Researcher: The target is a DUF3256 family protein from an unclassified Prevotella, possibly just one domain of it, and the binder is an 85-residue minibinder.

Target sequence: MKKLICFVALAFMMTININAQRKMAALFKEMPDSILSVLTKNNRLDMIDFMDAKMKAQVTNLLEGKSEMTMLSDDSLKIKMSDVMSIKMMVVDAKEEYDSCKQVVCMISTYTIPSTGDYESIVNYYSVKWHPLENPNLVVPLAPVPTSFKHDEKVMSTKPVY

Starting binder: MSDKKKFKMSEAQKYAFNELLKMAGDDKELQKIAVRQILAAYGVEYTEELFEELKELIKEFEEKHGIDDAKEAFKEVVEEIKKIQ

Co-folded model of the target and the binder:
Amino acid sequence: MKKLICFVALAFMMTININAQRKMAALFKEMPDSILSVLTKNNRLDMIDFMDAKMKAQVTNLLEGKSEMTMLSDDSLKIKMSDVMSIKMMVVDAKEEYDSCKQVVCMISTYTIPSTGDYESIVNYYSVKWHPLENPNLVVPLAPVPTSFKHDEKVMSTKPVY
Amino acid sequence: MSDKKKFKMSEAQKYAFNELLKMAGDDKELQKIAVRQILAAYGVEYTEELFEELKELIKEFEEKHGIDDAKEAFKEVVEEIKKIQ
Repeated sequence: MKKLICFVALAFMMTININAQRKMAALFKEMPDSILSVLTKNNRLDMIDFMDAKMKAQVTNLLEGKSEMTMLSDDSLKIKMSDVMSIKMMVVDAKEEYDSCKQVVCMISTYTIPSTGDYESIVNYYSVKWHPLENPNLVVPLAPVPTSFKHDEKVMSTKPVY
Repeated sequence: MSDKKKFKMSEAQKYAFNELLKMAGDDKELQKIAVRQILAAYGVEYTEELFEELKELIKEFEEKHGIDDAKEAFKEVVEEIKKIQ
């Protein structure tokens, strides 16, 4: 094997990986505090470190409560913010560029009334630079996600992509 | 829906917000964090409808906890949101 051919192939694969995928953990570390204001940046960094070490990723948040990252993969995460609030984030492909990238973040916030089990979910989209997006043009529509089980007239103000 | 939308918090969202404010207690800085968290969950710019909905939430919080400081925390976060418009 020629050393030049091996070097070019390695460099090509590294370039493809960098350009084709944004890692959820890196995006979460870069996320503005304002999006999840109960968590500090140190809280978010600790959650990632604990998950990487295969430890329980529980932190004491700014309100003195316990929050836990319960799942972290290359393209998604889940956080139990409290007994009444949980977060799921996913990096998904878009048909168009948003902030010079064809990937966006889908954030699903779920609120639960523990005594009844009633819940409602809100879906928000962000560019990889964390700018809010409205109805981005996704390559694969999100699977149907129940946005609410409710006993009142109001339906969620967000719209999942199917 | 955007043409005449009235922003309304669901009962689950009101419940979660009240729990966050209860965790914040009487600490003004913690109350601001709780208010920012609920506003961020909507990803929504300031509107008169949003203000009216949050005003009702603050009133419910005051009745449960007797705290005027929640109103000040709400006002500060609303003013911060106005600056980005």

Where does the binder sit?

Modeller: All the structures and outcomes here are computed predictions, with no experimental check. The site is largely nonpolar. Binder helix 1 lies against target V84, Y111, I113 and P114. Helix 2 covers target I35 through V38 and reaches I122 and N124, and both helices meet target L63.

Researcher: What does the binder substitution L30A do?

Modeller: It is disfavored by the calculation. L30, in helix 2, rests against target L63, as do binder L20, M23 and I33. The variant has no reliable placement on the target, so its contacts are unknown. Alanine probably leaves a gap in that hydrophobic cluster. The starting design remains the running best.

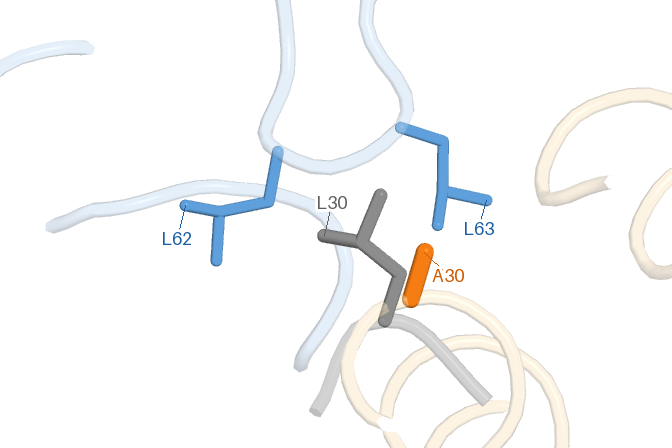
Binder L30A near target L62 and L63, with the old side chain in gray, the new one in orange and target residues in blue. The close-ups each come from a single predicted structure, whose polar contacts are dashed; the text counts only contacts that most of the models share.

Researcher: And A40L, further along helix 2?

Modeller: The calculation disfavors it. The methyl group of A40 touches target I35, whereas the leucine variant cannot be placed with confidence. Leucine suits a nonpolar neighbor chemically, so the likely difficulty is a lack of room. Alanine stays.

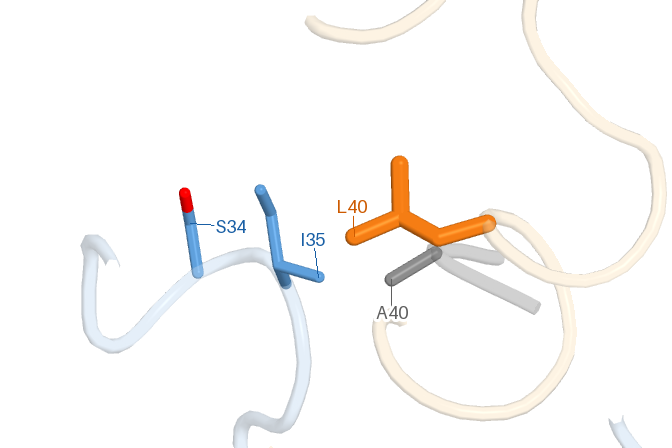
Binder A40L beside target S34 and I35.

Researcher: How about I33R?

Modeller: That is disfavored too. I33, in helix 2, nestles against target V38, L62 and L63, with a backbone hydrogen bond to target S37. No dependable arrangement emerges with arginine. I infer that a long, charged side chain is a poor match for these aliphatic residues, and the running best is unchanged.

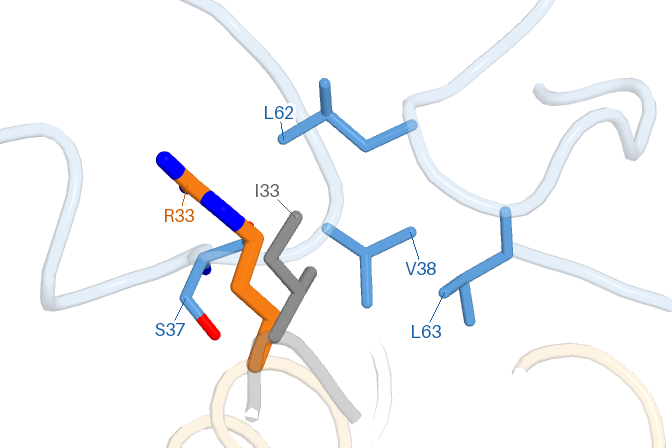
Binder I33R among target S37, V38, L62 and L63.

Researcher: Take L20I, A24I, L30E and A41L together.

Modeller: The calculation strongly disfavors this variant. In the running best, L20 and L30 lean on target L63, A24 only grazes it, and the backbone of A41 hydrogen-bonds to target N124. Afterward the binder's position is uncertain. A charge in the cluster around L63 could be costly, as could bulk at 41, but the effects cannot be separated. None is kept.

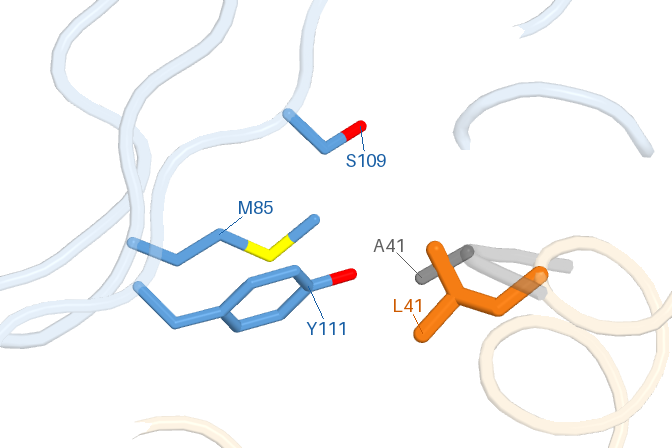
Binder A41L, one of the variant's substitutions, with target M85, S109 and Y111.

Researcher: What about A41E alone?

Modeller: It comes out disfavored. Alanine holds its helix 2 backbone within hydrogen-bonding distance of target N124, while the glutamate variant has no trustworthy pose. Glutamate could make the same backbone bond, so its length or charge is the likelier problem in this close approach. The starting design stands.

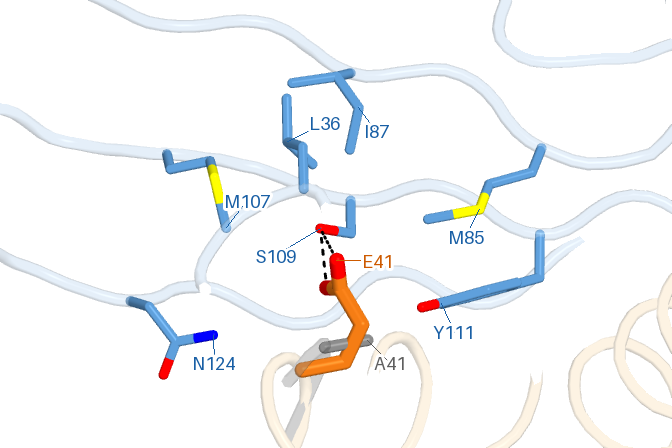
Binder A41E with target L36, M85, I87, M107, S109, Y111 and N124.

Researcher: Suppose the variant has A16M, M23W, Q37V and A41I.

Modeller: That set is heavily disfavored. In helix 1, A16 fits against target V84 and Y111, and M23 against L63. In helix 2, Q37 lies on target L36, V38 and M85 and hydrogen-bonds to the backbone of S37 and V38, while A41 bonds to N124. The variant's placement is unresolved. Valine cannot make glutamine's side-chain hydrogen bonds, and the other substitutions add bulk, but no single one can be blamed. All are dropped.

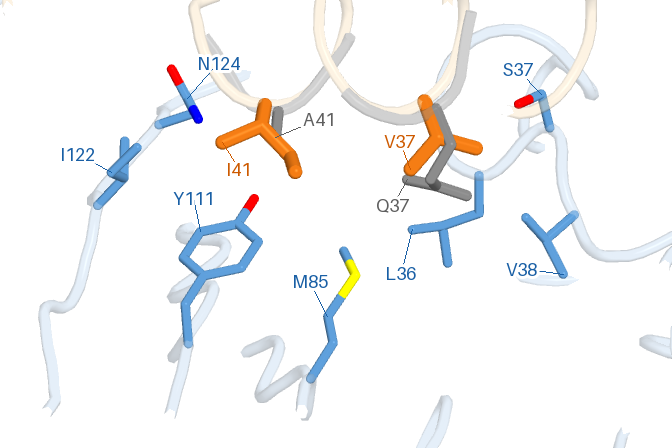
Binder Q37V and A41I, with the variant laid onto the earlier design's pose, near target L36, S37, V38, M85, Y111, I122 and N124.

Researcher: How does Y15I fare?

Modeller: The calculation disfavors it. The ring of Y15, in helix 1, spreads across target V84, I113 and P114. With isoleucine there is no reliable complex to inspect. Presumably a shorter, branched side chain cannot cover the same surface, even though it is hydrophobic. Tyrosine is retained.

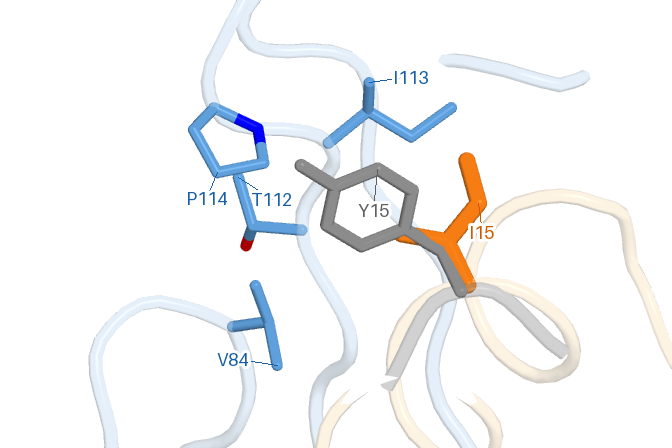
Binder Y15I against target V84, T112, I113 and P114.

Researcher: And A12Y, Y15I, M23G and L30Y combined?

Modeller: They are disfavored by a wide margin. A12, in helix 1, tucks against target Y111, I113 and Y119, Y15 covers its nonpolar patch, and M23 and L30 meet target L63. The new contacts are unknown because the pose is uncertain. Y15I is already disfavored alone, while glycine strips away a packing side chain and the new tyrosines may crowd their sites. The starting design is still the running best.

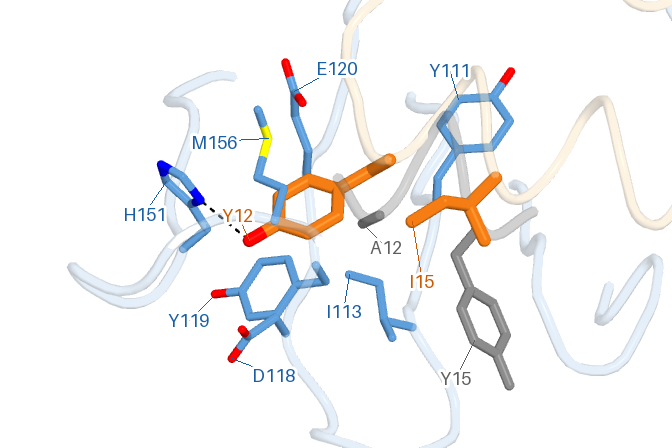
Binder A12Y and Y15I with target Y111, I113, D118, Y119, E120, H151 and M156.

Researcher: What happens with A41G?

Modeller: The calculation strongly favors it. Glycine keeps alanine's backbone hydrogen bond to target N124. In the following loop, binder V44 now touches target P132, and binder E45 comes near the like-charged target E134. These contacts do not fully explain so large a gain, though losing the methyl may let the end of helix 2 settle more comfortably. This variant becomes the running best.

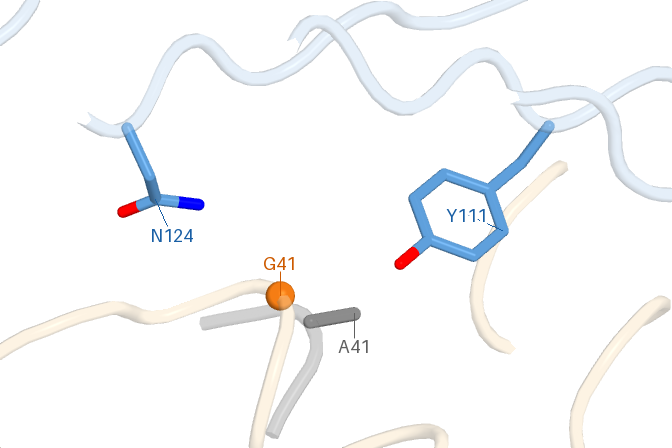
Binder A41G beside target Y111 and N124.

Researcher: With that in place, what of E45R?

Modeller: It is favored. The loop glutamate sits near target E134, whereas arginine donates a hydrogen bond to the backbone of target V123. Elsewhere, binder A12 picks up contact with target I113 and binder F17 with Y111, while binder Q13 leaves I122. Replacing repulsion with a hydrogen bond may help in this background, but so may those other shifts. The running best now carries A41G and E45R.

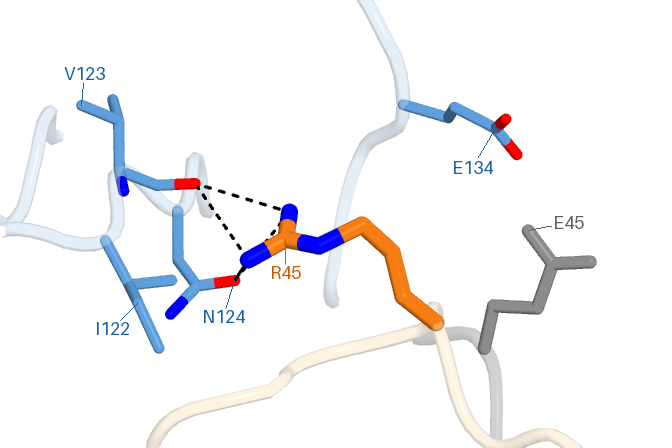
Binder E45R with target I122, V123, N124 and E134.

Researcher: What does I33V give?

Modeller: The calculation has no real preference. Valine keeps the backbone bond to target S37 and isoleucine's packing against S37, V38 and L62, and it also touches L63. Binder Q13 regains target I122 and binder L20 meets M85, while F17 loses Y111. Set beside arginine, this suggests that nonpolar character matters more here than one extra carbon. The running best keeps isoleucine.

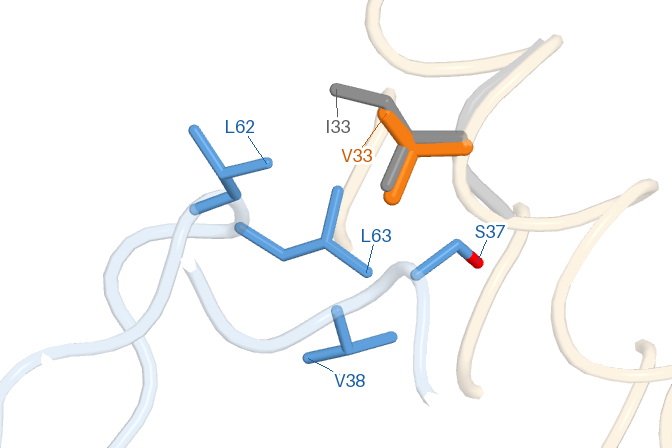
Binder I33V among target S37, V38, L62 and L63.

Researcher: Consider A12P, V44N, E56K and A70L as one variant.

Modeller: This combination is favored by the calculation. Proline retains alanine's contacts with target Y111, I113 and Y119 and extends to D118 and E120. Its ring is compact, and proline is often accommodated at the start of a helix, as here. V44 lies on target P132 and E134, whereas N44 only brushes S34. Positions 56 and 70, in helices 3 and 4, make no consistent target contact before or after, and binder I33 stops packing against S37. Proline is a plausible contributor, but no variant isolates it. The whole set joins the running best.

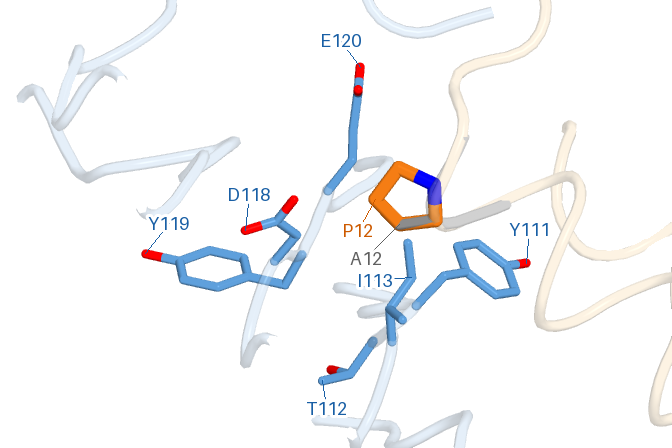
Binder A12P with target Y111, T112, I113, D118, Y119 and E120.

Researcher: What if R45E restores the glutamate?

Modeller: The calculation is about neutral. In the running best, R45 now hydrogen-bonds to target N124. Glutamate gives that up and again approaches target E134, while binder N44 gains contact with P132. So arginine's earlier advantage seems to depend on context, and charge repulsion cannot be the whole explanation. R45 stays.

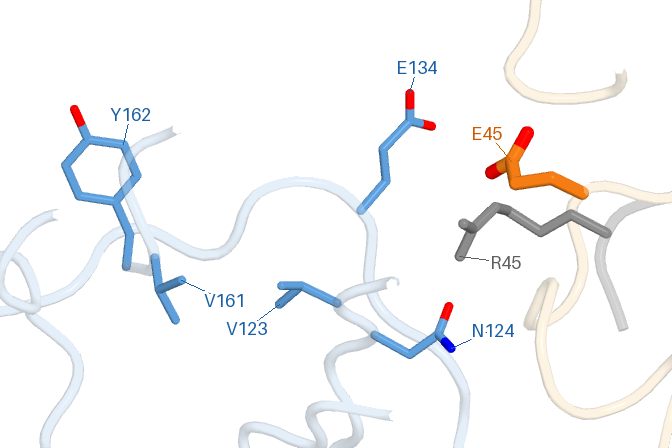
Binder R45E with target V123, N124, E134, V161 and Y162.

Researcher: And G41T?

Modeller: It is neither favored nor disfavored. Threonine preserves the backbone bond to target N124, and it both packs against and hydrogen-bonds to target Y111. Binder N44 reaches P132, but binder G43 loses its own backbone bond to N124. Glycine is therefore not essential in this background, perhaps because threonine's new interactions pay for its size. The running best keeps G41.

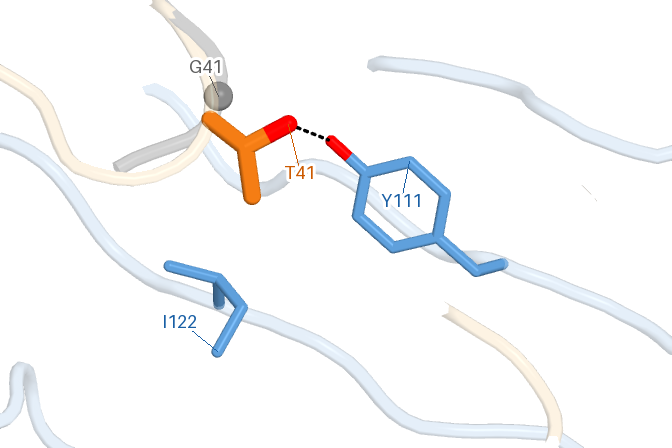
Binder G41T beside target Y111 and I122.

Researcher: What is the effect of Y42A?

Modeller: The calculation disfavors it. Y42, at the end of helix 2, rests on target I122, while alanine merely skims N124. Binder Q13 gains I122 and N44 gains P132, but F17 loses Y111, L20 loses L63, and G43 loses its bond to N124. The ring appears to help seat both helices, and it is retained.

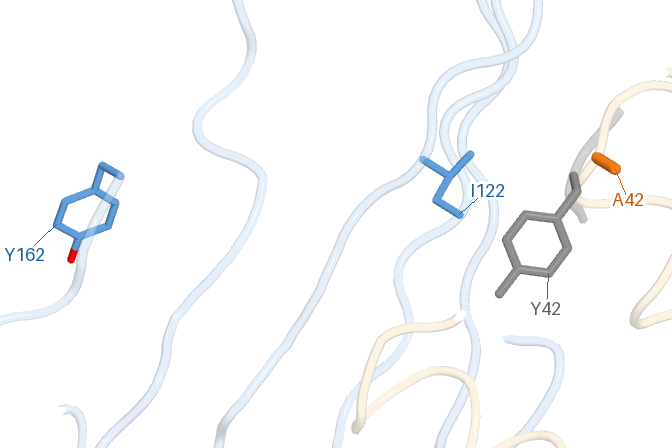
Binder Y42A with target I122 and Y162.

Researcher: Which design is best overall?

Modeller: The one carrying A12P, A41G, V44N, E45R, E56K and A70L. The calculation strongly favors it over the start and places it on the target with confidence.

Final binder: MSDKKKFKMSEPQKYAFNELLKMAGDDKELQKIAVRQILAGYGNRYTEELFEELKKLIKEFEEKHGIDDLKEAFKEVVEEIKKIQ

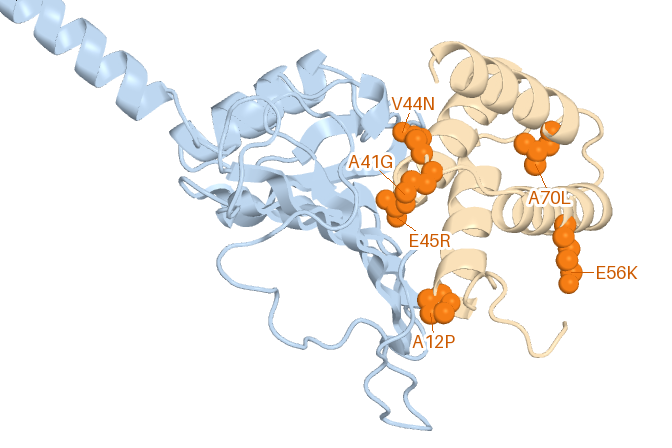
The whole final complex, with the target in pale blue, the binder in pale orange and the side chains that differ from the start as orange spheres.

Researcher: So what does this target want from a binder?

Modeller: The predictions favor nonpolar coverage from both helices, with compact residues where they come closest. On the binder, that means tyrosine at 15 over target V84, I113 and P114, and tyrosine at 42 on target I122. Around target L63, they favor leucine at 30 and isoleucine or valine at 33, alongside L20 and M23. Position 40 suits alanine, and 41 suits glycine or threonine, with the backbone bonded to target N124.

The best design also has P12 and A16 against target Y111, and Q37 bonded to the backbone of target S37 and V38, though none of these is tested alone. Arginine at 45 helps in one background and is dispensable in another. The predictions argue against trimming L30 or either tyrosine, enlarging A40 to leucine, and placing arginine at 33 or glutamate at 41.